A leucine in a proline-rich surface loop was the most distinctive residue of this site on an ester cyclase from Micromonosporaceae. A helical lysine lay to one side of it and a strand bearing an arginine to the other. The binder was an antibody Fv, numbered here sequentially along each chain.

The target, possibly one domain of the full protein: MPAERNKDLVRRMTEAFNTGDLTVVDELLSADPDPGGGPGAPKTSTDLKRKITALRKAFPDLRYTVDRMAAEGETVAFRWTMTGTHLGPLLRHPPTGRAIEHAGTDLVTFGDGRIVEHYAADNFGDLLAKLGIEPVGSRAG

The starting heavy and light chains: VH: EVQLVESGGGLIQPGGSLRLSCAASGLTVSDYALSWVRQAPGKGLEWVSVIFPIATTNYADSVKGRFTISRDNSKNTLYLQMNSLRAEDTAVYYCARMPTSNGSWGQGTLVTVSS VL: DIQMTQSPSSLSASVGDRVTITCQASQDGSNLFNWYQQKPGKAPKLLIYDTETLATGVPSRFSGSGSGTDFTFTISSLQPEDIATYYCQQINPDSFTFGQGTRLEIK

Predicted starting complex, target first:
Amino acid sequence: MPAERNKDLVRRMTEAFNTGDLTVVDELLSADPDPGGGPGAPKTSTDLKRKITALRKAFPDLRYTVDRMAAEGETVAFRWTMTGTHLGPLLRHPPTGRAIEHAGTDLVTFGDGRIVEHYAADNFGDLLAKLGIEPVGSRAG
Amino acid sequence: EVQLVESGGGLIQPGGSLRLSCAASGLTVSDYALSWVRQAPGKGLEWVSVIFPIATTNYADSVKGRFTISRDNSKNTLYLQMNSLRAEDTAVYYCARMPTSNGSWGQGTLVTVSS
Amino acid sequence: DIQMTQSPSSLSASVGDRVTITCQASQDGSNLFNWYQQKPGKAPKLLIYDTETLATGVPSRFSGSGSGTDFTFTISSLQPEDIATYYCQQINPDSFTFGQGTRLEIK
Repeated sequence: MPAERNKDLVRRMTEAFNTGDLTVVDELLSADPDPGGGPGAPKTSTDLKRKITALRKAFPDLRYTVDRMAAEGETVAFRWTMTGTHLGPLLRHPPTGRAIEHAGTDLVTFGDGRIVEHYAADNFGDLLAKLGIEPVGSRAG
Repeated sequence: EVQLVESGGGLIQPGGSLRLSCAASGLTVSDYALSWVRQAPGKGLEWVSVIFPIATTNYADSVKGRFTISRDNSKNTLYLQMNSLRAEDTAVYYCARMPTSNGSWGQGTLVTVSS
Repeated sequence: DIQMTQSPSSLSASVGDRVTITCQASQDGSNLFNWYQQKPGKAPKLLIYDTETLATGVPSRFSGSGSGTDFTFTISSLQPEDIATYYCQQINPDSFTFGQGTRLEIK
């Protein structure tokens, strides 16, 4: 059942945020950029590993929860919530010690058990504001 | 101004129990990762336990199964319940907001475990 | 549990000397390593977080480096006010373990 298999792959991918076991990232993504490009081009395996590692360092108690998931054909849509305590640097900002709750929605399309399209929507600037960090675009100069 | 004030230390025999309290002001105990850290006389710092904002708790192996960290948000107070105390638990116990660049530490409460 | 082995346990050096303290984690974990300074009768002060990043207001003579399980703290030119005990710390989801400490004295 492709829909159930693809949902399971999403569960495994998102669990990497909770465990730090990045093995699944190499199974789902290429190290090489998508030569076709475009707005739905997925991250490379290297870039996603870097993101997960950075988030787990900033929030050592990181908890990533898939709140809702639906699949149609080869596409899985899911909403997630991420919680944690800001105990490490985030984009060179020192730890603030504050709790966060941050949410987003992703669309992922699979081909032969690999991610071929990925759209993500979340407000990273809102996350920074919750921590008292000025968003990058708010600094003149 | 953040203040953390520990209390409840004292002299206890091996096998006994004590509960330490850490009264906080200037911070909300449920917003921060808060730890107990101990320092035996003349020795270094030893992390003992942490409670996170989502109430997850963790312990150093040396105290696991014997000590319990908790908090009472209505009293803005952190606790350490210490059971089955041993001589090696003798130390000054600090509550601390860490690890942040703006960490706060209490002044400590002495626990002495001696026959 | 991750153990942090800090070396040396004590160190005596002269003003102006380069001082090096090492810390070894018993296993790989989070790369979130901190260094603290504790002066007698005072609460510990965070000097370095995330291996090499100086906390606000910390002089540039302090530095950190390392990766994996092996981490180094350096004072490039020791000053009289640097008399203290220094601690490494690793932050993991399940532990905030300190090293045993290095007592630094001036000759």

All structures were computed, and every change in binding reflects a model's assessment of the predicted interface, not a measurement.

At the start, heavy-chain P99 and light-chain F96 rested against that leucine, target L87. Light-chain Y49 lay across target P89, P94 and P95, and light-chain D50 formed a salt bridge with target K57. This design served as the current lead when the substitutions began.

## Variant 1: light-chain 31 and 91

Against the target, light-chain N31->S + I91->M was predicted to perform on par with the current lead. Position 31, in CDR-L1, only grazed target K57 with either side chain. In CDR-L3, isoleucine had brushed target P60, whereas the longer, flexible methionine reached target L87. That hydrophobic contact brought no net gain, and neither substitution was kept.

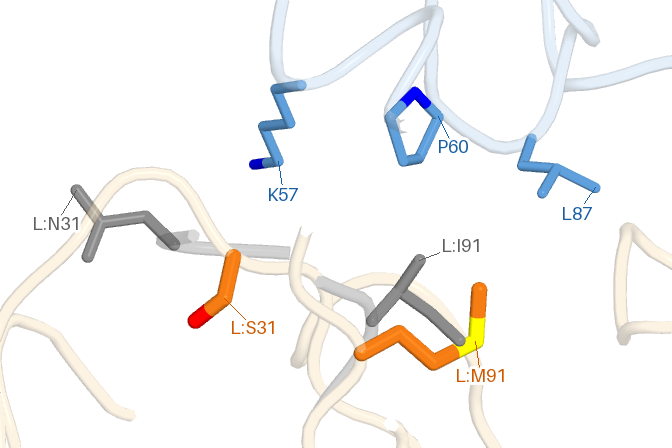
Light-chain N31->S and I91->M near target K57, P60 and L87, with old side chains gray, new ones orange and target residues blue. Only one of the repeated predictions is pictured each time, with dashes for its possible hydrogen bonds; the description keeps to bonds found in a majority of the models.

## Variant 2: heavy-chain 31, light-chain 49

Heavy-chain D31->P + light-chain Y49->F was predicted to bind far less tightly than the current lead. The model could not place it reliably on the target. Heavy-chain D31, in CDR-H1, had lightly touched target G97, R98 and A99, and proline removed its charge while constraining the backbone. At light-chain 49, a framework position, phenylalanine kept the ring that had covered the target prolines but lacked the hydroxyl. Either change could have been responsible.

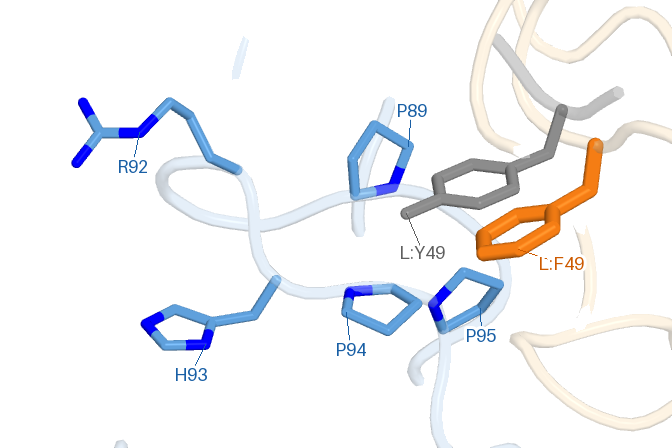
Light-chain Y49->F, laid onto the earlier design's pose, beside target P89, P94 and P95.

## Variant 3: heavy-chain 53, light-chain 92

Heavy-chain P53->A + light-chain N92->D showed better predicted binding and became the current lead. In CDR-H2, alanine made less contact with target A99 than proline had, while light-chain 92, in CDR-L3, had no stable target contact before or after. Elsewhere, heavy-chain D31 settled against target R98. Removing the rigid proline may have let the neighboring loops adjust, although the two substitutions were not tested separately.

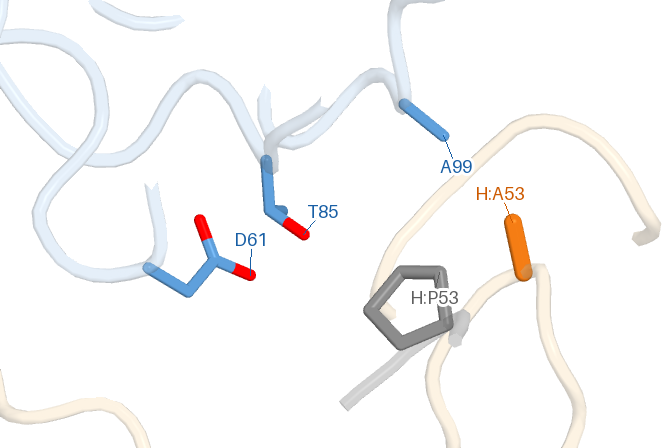
Heavy-chain P53->A with target D61, T85 and A99.

## Variant 4: heavy-chain 31, light-chain 96

Predicted binding after heavy-chain D31->I + light-chain F96->W was greatly reduced, with no dependable model of the complex. In the current lead, heavy-chain D31 formed a salt bridge with target R98 and a backbone-to-backbone hydrogen bond with target A99. Isoleucine could in principle keep the backbone bond, but could not pair with a positive charge. Tryptophan, meanwhile, put a larger ring where CDR-L3 met target L87. Lost charge and added bulk were both plausible causes.

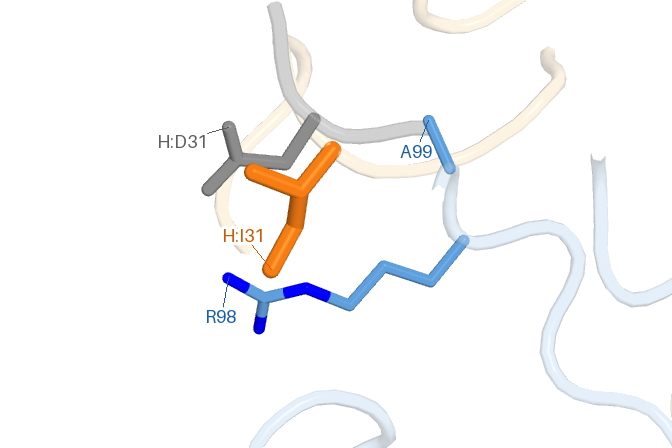
Heavy-chain D31->I, laid onto the earlier design's pose, near target R98 and A99.

## Variant 5: heavy-chain 32, light-chain 96

Predicted affinity after heavy-chain Y32->L + light-chain F96->W fell far below the current lead's, and the binding geometry was uncertain. Heavy-chain Y32, in CDR-H1, had lain against target G97 and R98. A flat ring suits the exposed backbone of a glycine, and branched leucine may have covered it poorly. However, light-chain F96->W had now appeared in two large losses, so crowding at target L87 could also have explained both.

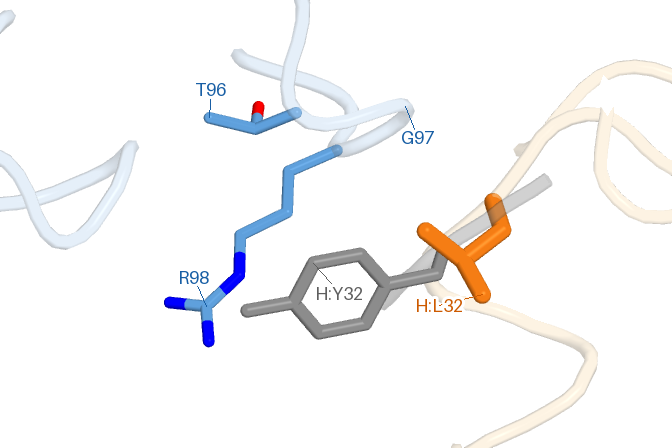
Heavy-chain Y32->L beside target T96, G97 and R98.

## Variant 6: heavy-chain 53, light-chain 49

Against the target, heavy-chain A53->V + light-chain Y49->F was predicted to perform far worse than the current lead. No reliable placement emerged. Valine added branched bulk where alanine had just skimmed target A99. Light-chain Y49->F had accompanied a large loss before, hinting that the hydroxyl mattered, although the tyrosine's packing against target P89, P94 and P95 did not reveal why.

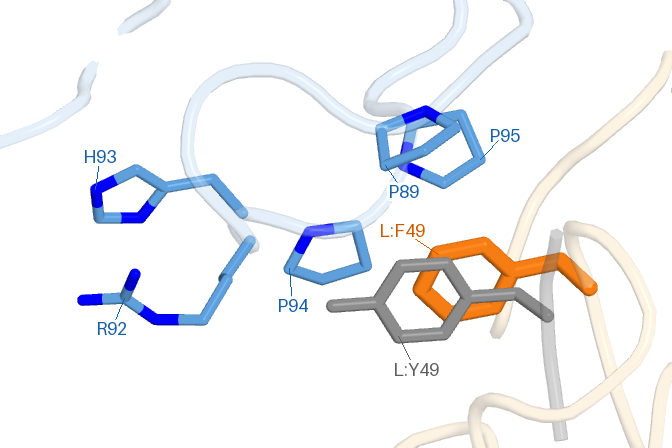
Light-chain Y49->F with target P89, R92, H93, P94 and P95.

## Variant 7: light-chain 32 and 93

Light-chain L32->Y + P93->A was expected to bind much less tightly than the current lead, and the model found no convincing complex. Light-chain L32, in CDR-L1, had nestled among target K57, P60, L87 and G88, a space that may have been too tight for tyrosine. Light-chain P93 had pressed against target P60 and D61. Alanine offered less surface there and would also have loosened CDR-L3.

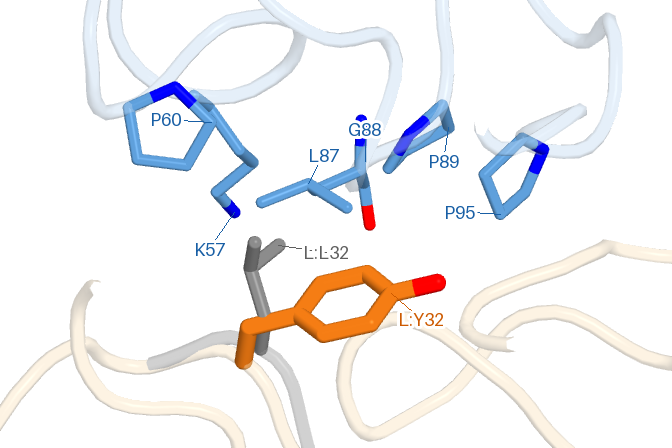
Light-chain L32->Y, laid onto the earlier design's pose, among target K57, P60, L87 and G88.

## Variant 8: heavy-chain 52 and 101

Heavy-chain F52->M + S101->P showed improved predicted binding, and both substitutions were carried into the current lead. Methionine in CDR-H2 preserved the phenylalanine's contact with target T85. In CDR-H3, serine had made no lasting contact, but proline lay against target P94 and P95. Heavy-chain Y32 also gained a hydrogen bond to target R98, and heavy-chain A53 fitted against target A99, while heavy-chain P99 lost its contact with target P95. Matching a nonpolar ring to the target prolines was an attractive explanation, though the methionine may have contributed too.

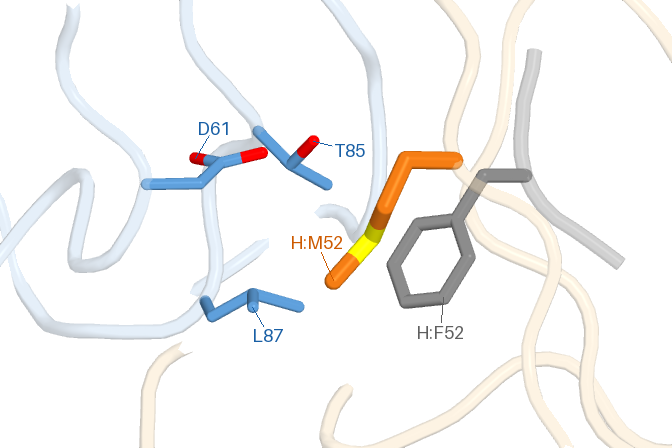
Heavy-chain F52->M near target D61, T85 and L87.

## Variant 9: heavy-chain 31 and 32

Modelled binding after heavy-chain D31->F + Y32->I dropped sharply, leaving the antibody's position unresolved. Both original side chains had engaged target R98, the aspartate through a salt bridge and the tyrosine through packing and a hydrogen bond. Neither replacement could supply those polar interactions, which probably left the arginine poorly matched.

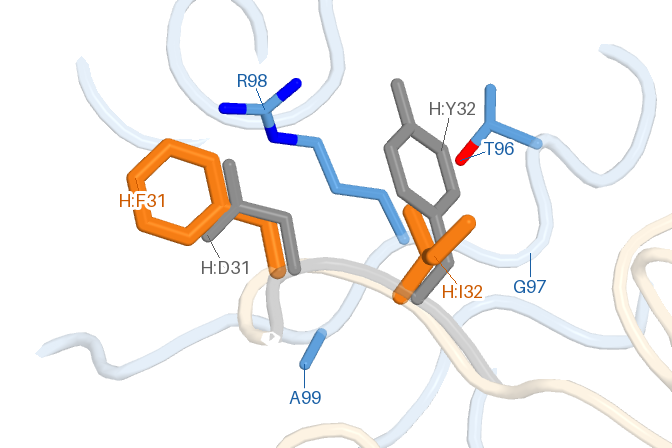
Heavy-chain D31->F and Y32->I, laid onto the earlier design's pose, beside target G97, R98 and A99.

## Variant 10: heavy-chain 32, light-chain 96

Computed affinity after heavy-chain Y32->W + light-chain F96->Q was lower than the current lead's. Tryptophan still covered target G97 and R98 but lost the hydrogen bond to the arginine. Polar glutamine only brushed target L87, where phenylalanine had given a hydrophobic face. New contacts from heavy-chain A33 to target T85 and heavy-chain M52 to target D61 did not compensate. The loss was milder than in the variants with leucine or isoleucine at heavy-chain 32, consistent with a preference for a ring, although the accompanying substitutions differed.

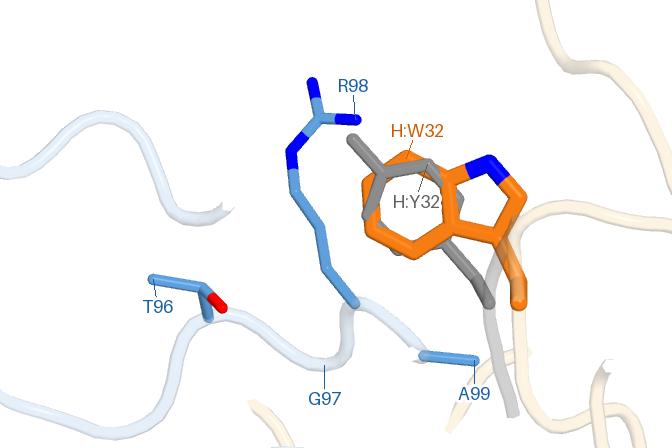
Heavy-chain Y32->W with target G97, R98 and A99.

## Variant 11: light-chain 32 and 91

Against the target, light-chain L32->Y + I91->L was predicted to fall far short of the current lead. The complex could not be modelled with confidence. Tyrosine again replaced the leucine that fitted against target K57, P60 and G88, strengthening the suspicion of crowding. Light-chain I91 by now rested on target L87, however, so even the shift in branching from isoleucine to leucine could have mattered.

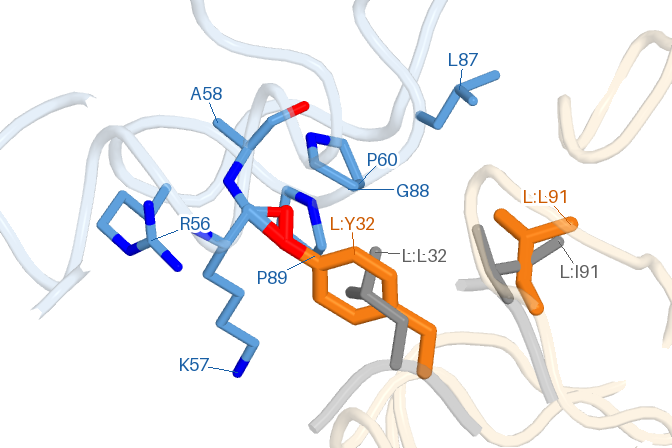
Light-chain L32->Y and I91->L near target K57, P60, L87 and G88.

## Variant 12: light-chain 32 and 49

Light-chain L32->M + Y49->N was predicted to bind far more weakly than the current lead. Methionine touched target L87 and G88 but gave up the leucine's contacts with target K57 and P60. Asparagine donated a hydrogen bond to the backbone of target L87 and stayed against target P89 and P95, but lost target P94. Light-chain P93 also parted from target P60. The new hydrogen bond apparently could not offset the lost packing, and hydrophobic character alone had not reproduced leucine's fit.

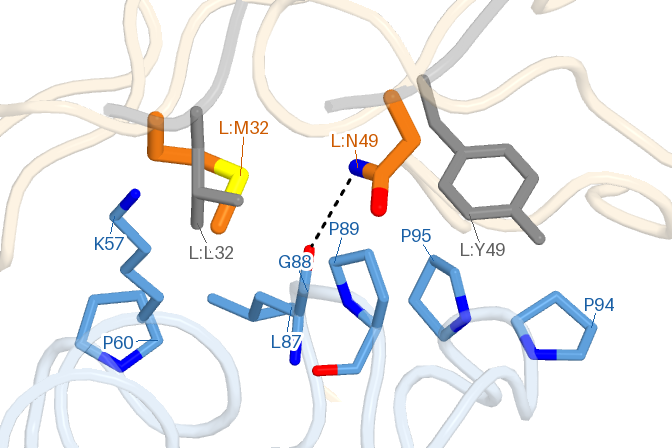
Light-chain L32->M and Y49->N with target K57, P60, L87, P89 and P94.

## Variant 13: light-chain 32 and 49

Light-chain L32->F + Y49->L showed much poorer predicted binding, without a trustworthy placement. This pair moved aromatic bulk into the space by target K57, P60 and G88 while removing it from target P89, P94 and P95. Proline rings stack well against aromatic faces, so both changes may have spoiled the fit despite being hydrophobic.

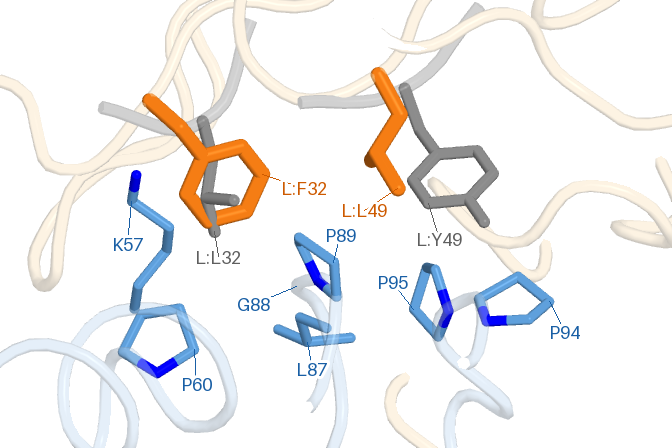
Light-chain L32->F and Y49->L among target K57, P60, P89, P94 and P95.

## Variant 14: light-chain 49 and 91

Predicted binding after light-chain Y49->R + I91->G was greatly weakened, and the model settled on no clear arrangement. Arginine brought a flexible, charged side chain to the largely nonpolar target prolines that tyrosine had covered. Glycine removed the side chain that had met target L87. Each plausibly took hydrophobic cover from the target loop.

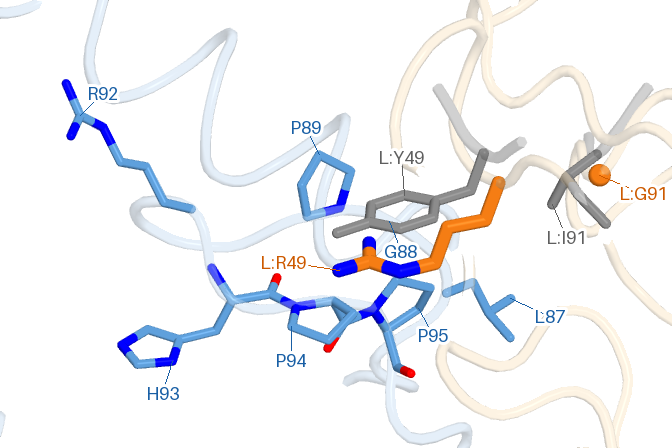
Light-chain Y49->R and I91->G, laid onto the earlier design's pose, near target L87, P89, P94 and P95.

## Variant 15: heavy-chain 54, light-chain 94

Predicted affinity after heavy-chain I54->S + light-chain D94->L improved, and this variant became the current lead. Isoleucine in CDR-H2 had only skirted target T83, and serine made no persistent contact. Light-chain 94, in CDR-L3, had no stable target contact as either aspartate or leucine, and heavy-chain A53 lost its packing against target A99. The contacts did not explain the gain.

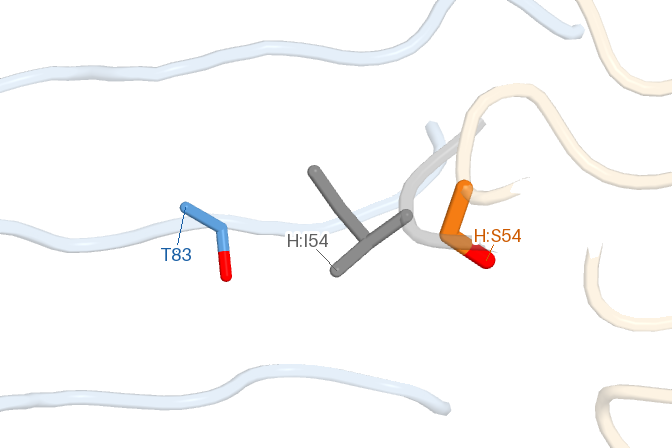
Heavy-chain I54->S near target T83.

## What the predictions favored

The best design overall carried heavy-chain F52->M + P53->A + I54->S + S101->P and light-chain N92->D + D94->L. It was predicted to bind far better than the starting antibody, with moderate confidence in the modelled interface.

Its sequences: VH: EVQLVESGGGLIQPGGSLRLSCAASGLTVSDYALSWVRQAPGKGLEWVSVIMASATTNYADSVKGRFTISRDNSKNTLYLQMNSLRAEDTAVYYCARMPTPNGSWGQGTLVTVSS VL: DIQMTQSPSSLSASVGDRVTITCQASQDGSNLFNWYQQKPGKAPKLLIYDTETLATGVPSRFSGSGSGTDFTFTISSLQPEDIATYYCQQIDPLSFTFGQGTRLEIK

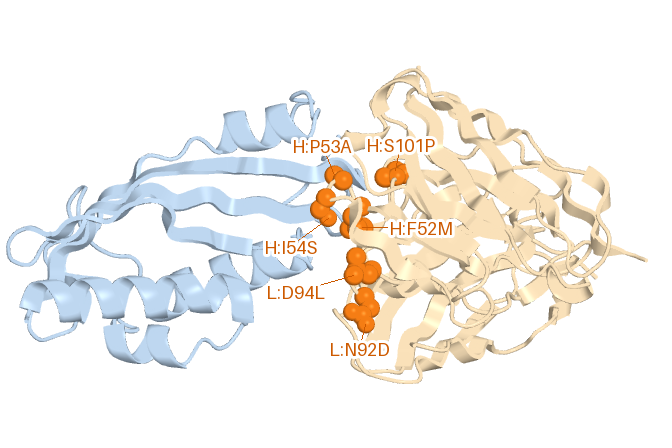
The whole final complex, with the target pale blue, the binder pale orange and side chains that differ from the start as orange spheres.

Because substitutions came in pairs, the preferences at individual positions remained inferences. On the target loop, the predictions favored hydrophobic cover for L87 from heavy-chain P99 and light-chain L32, I91 and F96. Target P89, P94 and P95 were best served by tyrosine at light-chain 49, with heavy-chain P99 and P101 adding proline rings and heavy-chain T100 hydrogen-bonding to the backbone of target P95. Light-chain L32 and P93 supplied compact nonpolar shapes against target P60.

On the flanks, the favored designs paired acids with the target's positive charges: light-chain D50, which was never varied, with K57, and heavy-chain D31 with R98. Heavy-chain Y32 laid a ring over target G97 and R98, heavy-chain D31 and A33 made backbone hydrogen bonds to target A99 and G97, and heavy-chain M52 met target T85.

The predictions argued against removing the charge at heavy-chain 31 or the ring at heavy-chain 32, replacing light-chain Y49, putting an aromatic residue or methionine at light-chain 32, and making light-chain 96 larger or polar. They favored keeping that core intact and adjusting its edges, in CDR-H2, at heavy-chain 101 and at CDR-L3 positions without stable target contacts.